Researcher: The target is a YaaL family protein from Bacillota: MGHKAVLFKKRRAPDSELDDLLQSLSCTQREIDQAYNRFNFTSDPDLIESCVYEISALQCRYNYLLRRVKEHRGAALRPLPPREV

The starting binder is an antibody Fv: VH: EVQLQESGPSLVKPSQTLSLTCSVTGDSVTRRAYSWIRKFPGNKLEYMGYIYFDGNIKYHPSLKSRISITRDTSKNQHYLQLSSVTTEDTATYYCANNAGMYWGEGTLVTVSA VL: DIVLTQSPATLSVTPGDSVSLSCRASQSISSDLHWYQQKSHESPRLLIKYVSESLSGIPSRFSGSGSGTDFTLSINSVETEDFGMYFCQQGLDSPLTFGGGTKLEIK

Predicted structure:
């Protein structure tokens, strides 16, 4: 058993999980930008209201993903606890 | 009827800050998006930035370090400031409702020593 | 940035002619393509949104077509009031961008 492998396991939060979160965050930001862009050419009052709700929902999703990224990075950056019970 | 009117100086010296006002009548600045667009000599159009109904602002990446768009909802106005101007900033400046549903009359701003 | 290339740069016609103005995008913009007209000493005016949706008050001689990367503004039987600049604009991705314009002028 390599002691390096044990340390890297503890500090190697799954790269795919963080990468997936960062990808989802990037995609959500692009969806927000595109939703604002669609607002630019919408003149019907009901469709304007629909765009406003869509933007709000995407912003909530963005905030959720951002929180998950911060939690993942916080766990990855903490020193490994000494053998605590 | 929605009307937009730009106002501000027509001549600005290099390195100064260009400041323009867009006055809106017939609509509220908090109900739509508003944009600043400029037309260079040679008929090139450029979106400079947007301020949206919720106060969110998007700037053109090439201008991000020297542009500011703000609004005053009580006066139904929004404002453009462009710092450190050069002769390359000489253009006709427009404010527009949304991305171009309605345009102001435009104001020519010349940057010259 | 998404680049829009308009051709021809200048189009000289006689009133009554029918013409087509081209706009080509550097990548697919689906149908998020809009057309503006700007006459001398006037502000730009939105003619057509989303490729083919004419704005209220726009003469029926103006029409748009295309999708993806290739788009066309057609003017059937050009009138003297139609001379000026025509711009395409993509609304899909920030920064929103304009084409370089086509000047429609009297022959």
């Amino acid at each position: 058993m390599g002691h390096k492998a044990v340390l890297f396991k503890k500090r190697r939060a799954p790269d795919s999980e963080l990468d997936d979160l960062l990808q989802s965050l990037s995609c959500t930001q692009r969806e927000i930008d595109q939703a604002y862009n669609r607002f630019n050419f919408t003149s019907d009052p009901d469709l304007i209201e629909s765009c406003v709700y869509e933007i709000s929902a995407l912003q909530c999703r963005y905030n959720y993903l951002l929180r998950r990224v911060k939690e993942h990075r916080g766990a990855a950056l903490r020193p490994l606890p000494p053998r605590e019970v | 009827e929605v009307q937009l009117q730009e106002s501000g100086p027509s001549l600005v010296k290099p390195s100064q800050t260009l400041s323009l006002t867009c006055s809106v009548t017939g609509d509220s600045v908090t109900r739509r998006a508003y944009s600043w667009i400029r037309k260079f000599p040679g008929n090139k159009l450029e979106y400079m930035g947007y301020i949206y109904f919720d106060g969110n602002i998007k700037y053109h990446p090439s201008l991000k370090s020297r542009i500011s768009i703000t609004r005053d909802t009580s006066k139904n106005q929004h404002y453009l400031q462009l710092s450190s101007v050069t002769t390359e900033d000489t253009a006709t400046y427009y404010c527009a409702n949304n991305a171009g549903m309605y345009w102001g009359e435009g104001t020519l701003v010349t940057v010259s020593a | 940035d998404i680049v829009l290339t308009q051709s021809p740069a200048t189009l000289s016609v006689t009133p009554g002619d029918s013409v087509s103005l081209s706009c080509r995008a550097s990548q697919s913009i689906s149908s998020d393509l809009h057309w503006y007209q700007q006459k001398s000493h006037e502000s730009p005016r939105l003619l057509i949104k989303y490729v083919s949706e004419s704005l209220s008050g726009i003469p029926s001689r103006f029409s748009g077509s295309g999708s993806g990367t290739d788009f066309t503004l057609s003017i059937n039987s050009v009138e003297t009031e139609d001379f000026g600049m025509y711009f395409c604009q993509q609304g899909l991705d920030s920064p929103l961008t304009f084409g370089g314009g086509t000047k429609l002028e009297i022959k």

Where does it sit?

Modeller: On a mostly helical patch, with the heavy chain (HC) over target Tyr36, Phe39 and Asn40, and the light chain (LC) around target Phe41. All complexes here are modelled, so binding outcomes are predictions, not measurements. Numbering is sequential along each chain, and residues without HC or LC are the target's. The reference is the best design so far.

Researcher: Should I prioritize HC alanine 33 to isoleucine with HC tyrosine 52 to lysine?

Modeller: No, predicted binding falls. In the reference, HC Ala33 rests on Phe39 and HC Tyr52 on Tyr36. The variant has no reliable pose, so crowding and loss of a ring are only possible causes.

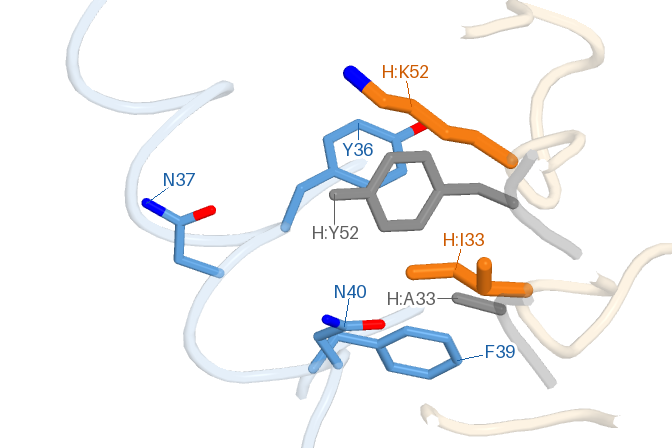
HC alanine 33 to isoleucine and tyrosine 52 to lysine near Tyr36 and Phe39, with old side chains gray, new orange and target blue. Here and below, any dashes link polar atoms that lie close in one sampled model; the text goes by what most predictions agree on, which may be fewer bonds.

Researcher: True or false: HC tyrosine 52 to aspartate with LC lysine 49 to histidine strengthens binding.

Modeller: False; modelled binding weakens, and the pose is uncertain. Aspartate lacks the ring that meets Tyr36, and histidine may not reach the Phe41 backbone, which framework LC Lys49 hydrogen-bonds.

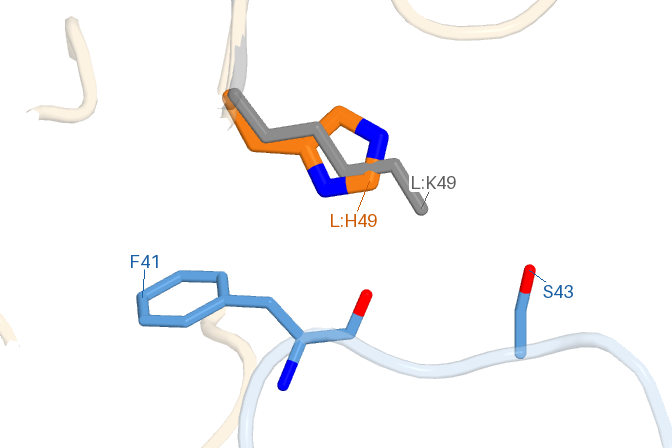
LC lysine 49 to histidine, overlaid near Phe41 and Ser43.

Researcher: Does LC tyrosine 50 to glycine with LC leucine 92 to serine bind more tightly than the reference?

Modeller: No, predicted binding is essentially unchanged. LC Gly50 gives up packing against Phe41, apparently at little cost. LC Ser92 keeps the hydrogen bond to Asn37, which comes from its backbone.

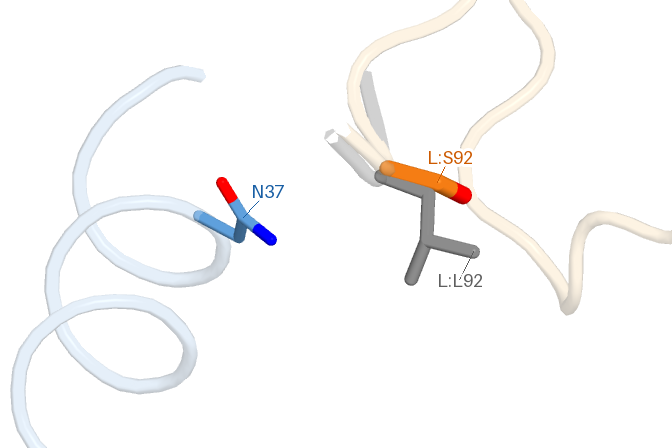
LC leucine 92 to serine, overlaid near Asn37.

Researcher: Does HC aspartate 54 to threonine with LC glycine 91 to methionine hold on more tightly?

Modeller: Seemingly not; its predicted grip loosens. HC Asp54 hydrogen-bonds Tyr36, and LC Gly91 grazes Asn37, where methionine may not fit. Without a dependable pose, the cause stays open.

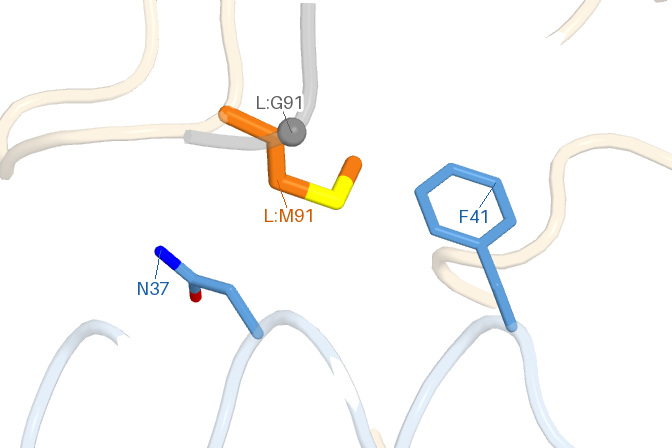
LC glycine 91 to methionine near Asn37 and Phe41.

Researcher: Is HC phenylalanine 53 to tryptophan with HC asparagine 98 to arginine a priority?

Modeller: No, expected binding drops. HC Phe53 nestles against hydrophobic Phe39, Val52 and Ile55, while HC Asn98 lies on Asn40. Both replacements are larger and might crowd the site, but their placement is uncertain.

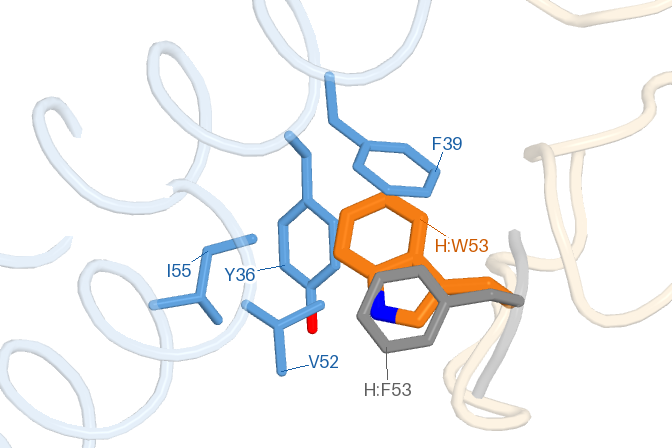
HC phenylalanine 53 to tryptophan near Phe39, Val52 and Ile55.

Researcher: True or false: HC tyrosine 52 to methionine with LC histidine 34 to methionine improves binding.

Modeller: False; predicted binding gets weaker, with no settled pose. The original rings lie against Tyr36 and Phe41 respectively, and flexible methionines may replace their flat faces poorly.

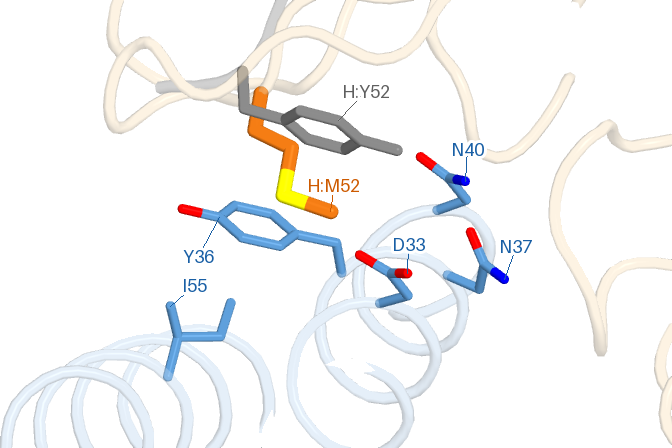
HC tyrosine 52 to methionine, overlaid near Tyr36 and Asn40.

Researcher: Do HC phenylalanine 53 to glutamate, LC aspartate 93 to tyrosine and LC leucine 96 to alanine give tighter binding?

Modeller: No; modelled binding is weaker and the pose unresolved. Glutamate would bring charge to the hydrophobic patch. LC Asp93's hydrogen bond to Gln34 and LC Leu96's faint contact with Asn37 and Asn40 are also at risk.

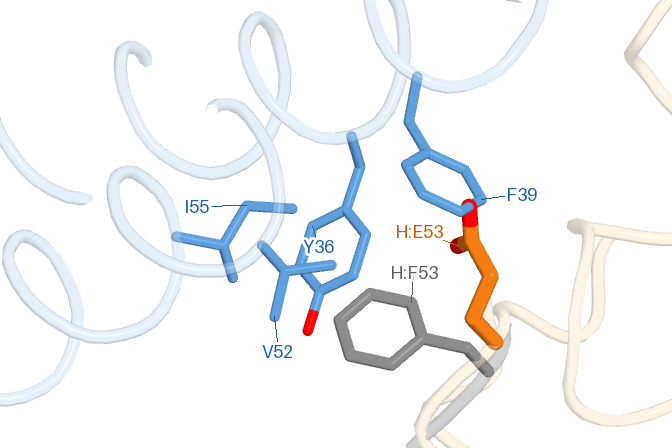
HC phenylalanine 53 to glutamate, overlaid near Phe39, Val52 and Ile55.

Researcher: Does LC serine 31 to lysine with LC aspartate 93 to phenylalanine hold on better?

Modeller: Seemingly not; its predicted grip stays similar. LC position 31 makes no lasting contact either way. LC Phe93 loses the Gln34 bond and only brushes Asn37, while HC Asn98 trades Asn40 packing for a bond to Thr42's backbone.

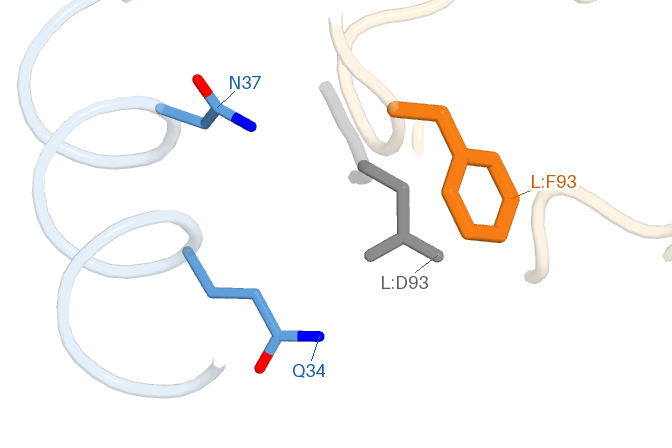
LC aspartate 93 to phenylalanine near Gln34 and Asn37.

Researcher: Should I prioritize HC tyrosine 50 to tryptophan with HC methionine 101 to aspartate?

Modeller: Yes; predicted binding rises greatly, making this the reference. HC Trp50 packs against Asn40, which tyrosine only skimmed, plausibly because its ring is broader. HC Asp101 loses methionine's faint contacts, and HC Ala99 leaves Asn40. LC Ser94 gains hydrogen bonding to Asp33, although LC Asp93 now sits near that like charge. Neither change is tested alone.

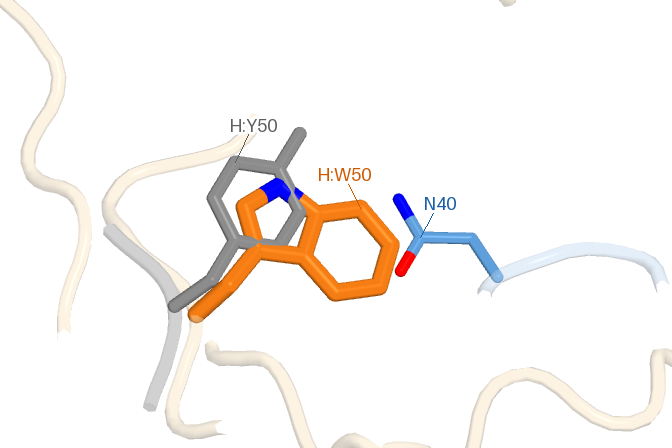
HC tyrosine 50 to tryptophan beside Asn40.

Researcher: True or false: HC phenylalanine 53 to isoleucine with LC leucine 92 to isoleucine strengthens binding.

Modeller: False; predicted binding is far weaker, with no trustworthy pose. Both stay hydrophobic, so shape may matter, either at the Phe39 patch or where LC Leu92 meets Gln34 and Asn37.

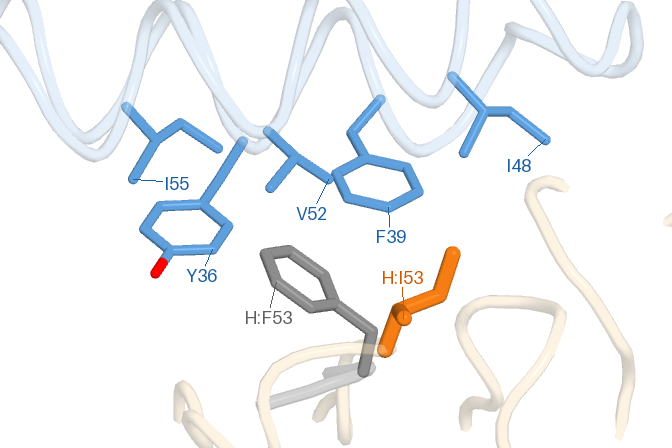
HC phenylalanine 53 to isoleucine near Phe39, Val52 and Ile55.

Researcher: Do HC arginine 31 to leucine, tryptophan 50 to tyrosine and tyrosine 52 to phenylalanine bind more tightly?

Modeller: No; computed binding is much weaker. HC Leu31 grazes Phe39 as arginine does, but HC Tyr50 only skims Asn40. HC Phe52 keeps Tyr36 yet loses the packing and hydrogen bond that tyrosine now makes with Asn40. HC Ala99 regains Asn40, apparently without compensating.

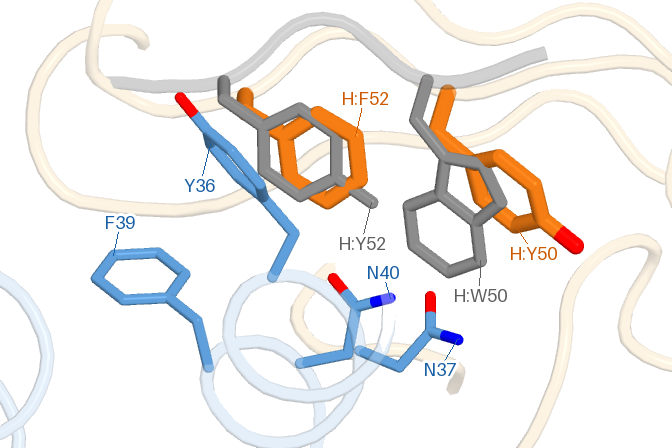
HC tryptophan 50 to tyrosine and tyrosine 52 to phenylalanine near Tyr36 and Asn40.

Researcher: Does HC tyrosine 52 to phenylalanine with LC serine 94 to glycine hold on more tightly?

Modeller: Seemingly not; its predicted grip loosens sharply. The pose is uncertain, but each change removes a hydroxyl from a residue that hydrogen-bonds the target, at Asn40 and Asp33 respectively.

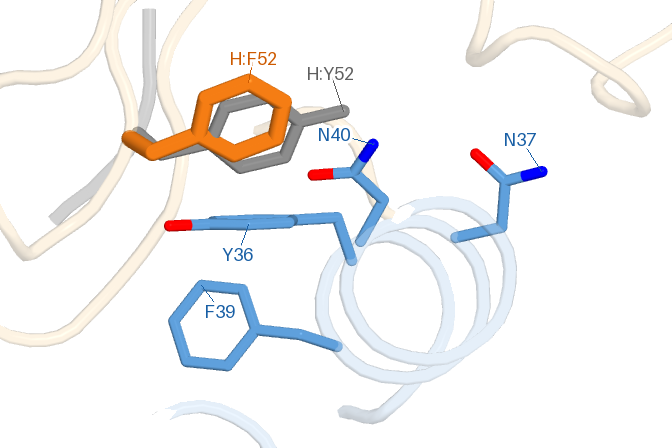
HC tyrosine 52 to phenylalanine near Tyr36 and Asn40.

Researcher: Should I prioritize HC asparagine 98 to valine with LC aspartate 93 to leucine?

Modeller: No; expected binding falls steeply, with no clear pose. In this reference HC Asn98 bonds to Phe39's backbone, and LC Asp93 adds a salt bridge with Arg30 to its Gln34 bond. Nonpolar side chains can supply none of these.

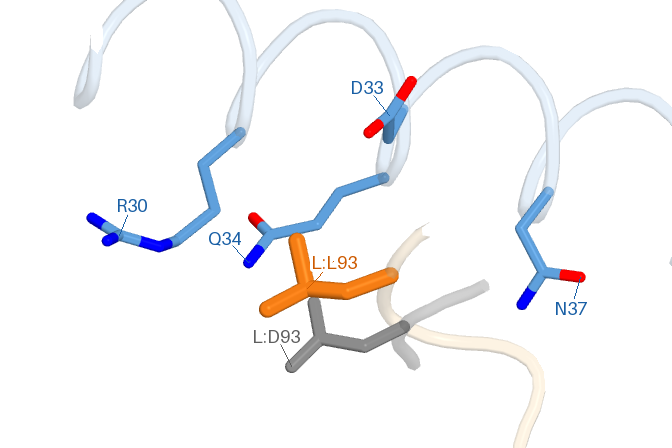
LC aspartate 93 to leucine near Arg30 and Gln34.

Researcher: True or false: HC threonine 30 to serine, asparagine 98 to valine and glycine 100 to phenylalanine strengthen binding.

Modeller: True, predicted binding improves, and this becomes the reference. HC position 30 stays off the target. HC Val98 swaps its Phe39 and Asn40 contacts for Phe41, and HC Phe100 reaches Ser43 and Ile48, where glycine offers nothing. HC Lys58 gains a bond to Asn37, and LC Lys49 to Ser43. Valine's tolerance here casts suspicion on LC Leu93 in the previous variant.

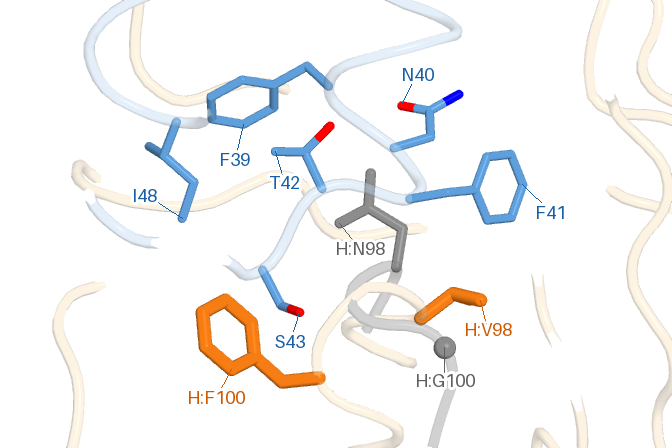
HC asparagine 98 to valine and glycine 100 to phenylalanine near Phe41, Ser43 and Ile48.

Researcher: Does HC tryptophan 50 to tyrosine with LC glycine 91 to alanine bind more tightly?

Modeller: No; modelled binding is far weaker. HC Tyr50 still meets Asn40, and LC Ala91 gains packing against Phe41. However, HC Lys58 loses hydrogen bonds to Asp33 and Asn37, and LC Ser94 to Asp33, suggesting a shifted fit.

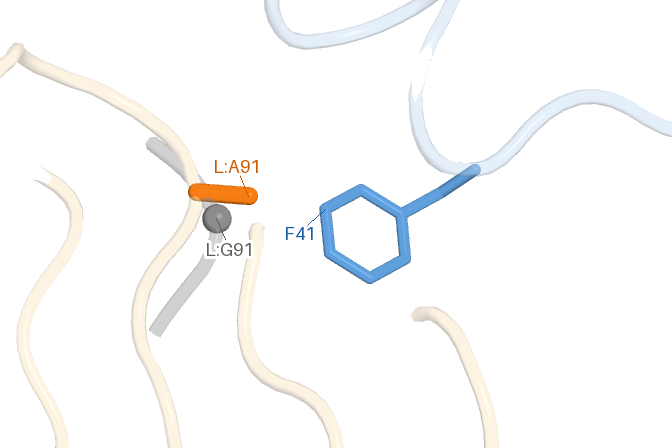
LC glycine 91 to alanine beside Phe41.

Researcher: Does LC tyrosine 50 to glutamate with LC serine 94 to glycine hold on better?

Modeller: Seemingly not; its predicted grip is much looser. The changed residues let go of Phe41 and Asp33, and neighbouring contacts fade, though LC Gly91 gains a bond to Asn37. Losing LC Tyr50 was tolerated earlier, so the missing hydroxyl or added charge seems likelier to matter.

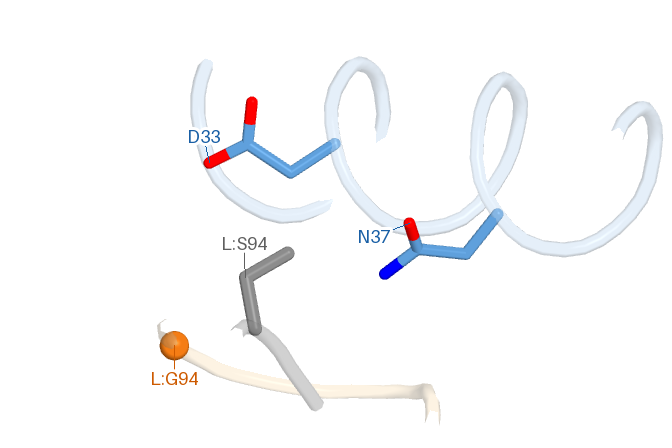
LC serine 94 to glycine near Asp33 and Asn37.

Researcher: Should I prioritize LC lysine 49 to arginine, serine 94 to tryptophan and leucine 96 to isoleucine?

Modeller: No; predicted binding drops heavily. LC Arg49 keeps its bonds to Phe41 and Ser43, and LC Ile96 adds Asn37 to its Phe41 packing. But LC Trp94 abandons Asp33 and merely brushes Asn37, while HC Lys58 loses hydrogen bonds to both, again implicating that polar network.

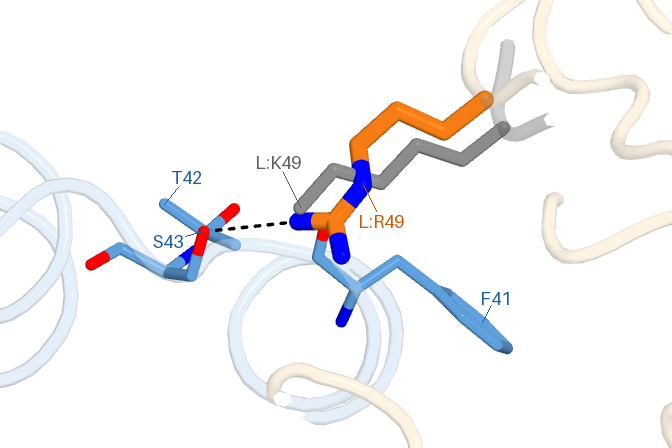
LC lysine 49 to arginine near Phe41 and Ser43.

Researcher: True or false: HC valine 29 to isoleucine with LC aspartate 32 to serine strengthens binding.

Modeller: True, predicted binding improves, and both changes are kept. Neither position steadily touches the target before or after, so contacts don't explain the gain.

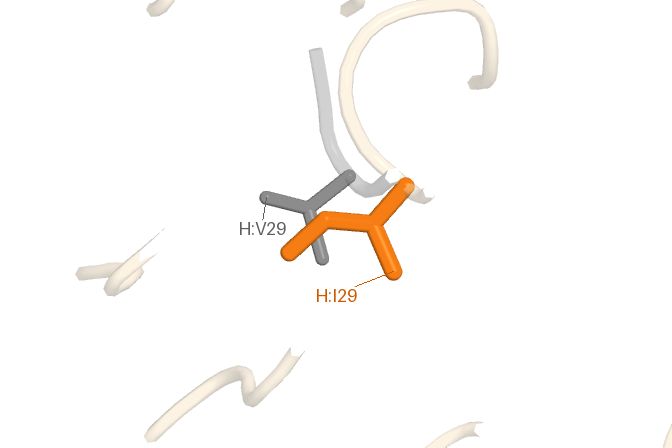
HC valine 29 to isoleucine, with no target residue close enough to show.

Researcher: Which design is best overall?

Modeller: That last variant, with a confident pose and far stronger predicted binding than the start: VH: EVQLQESGPSLVKPSQTLSLTCSVTGDSISRRAYSWIRKFPGNKLEYMGWIYFDGNIKYHPSLKSRISITRDTSKNQHYLQLSSVTTEDTATYYCANVAFDYWGEGTLVTVSA VL: DIVLTQSPATLSVTPGDSVSLSCRASQSISSSLHWYQQKSHESPRLLIKYVSESLSGIPSRFSGSGSGTDFTLSINSVETEDFGMYFCQQGLDSPLTFGGGTKLEIK

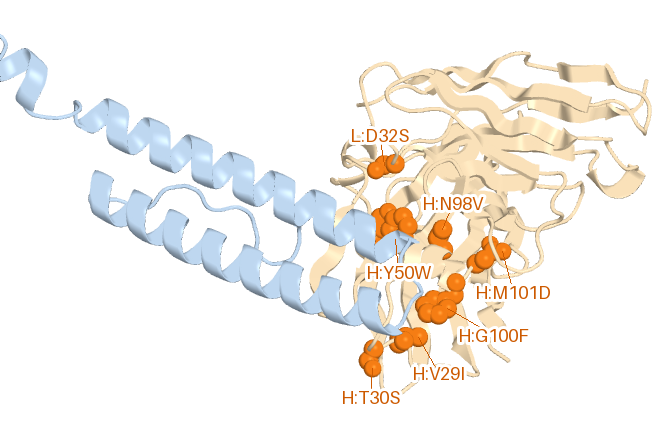
The final complex, target pale blue and binder pale orange, with changed side chains as orange spheres.

Researcher: What does this target want from a binder?

Modeller: The predictions favor aromatic CDR-H2 residues: HC Trp50 against Asn40, HC Tyr52 spanning Tyr36 and Asn40, and HC Phe53 on Phe39, Val52 and Ile55. In CDR-H3 they favor hydrophobic HC Val98 on Phe41 and HC Phe100 on Ile48, with LC His34, Lys49 and Leu96 also surrounding Phe41. The polar side suits HC Lys58 and small, hydrogen-bonding LC Ser94 at Asp33 and Asn37, and LC Asp93 at Arg30.

They disfavor replacing those CDR-H2 rings, enlarging LC Gly91 or removing LC Ser94's hydroxyl. Since every variant combines changes, each single-residue preference remains an inference.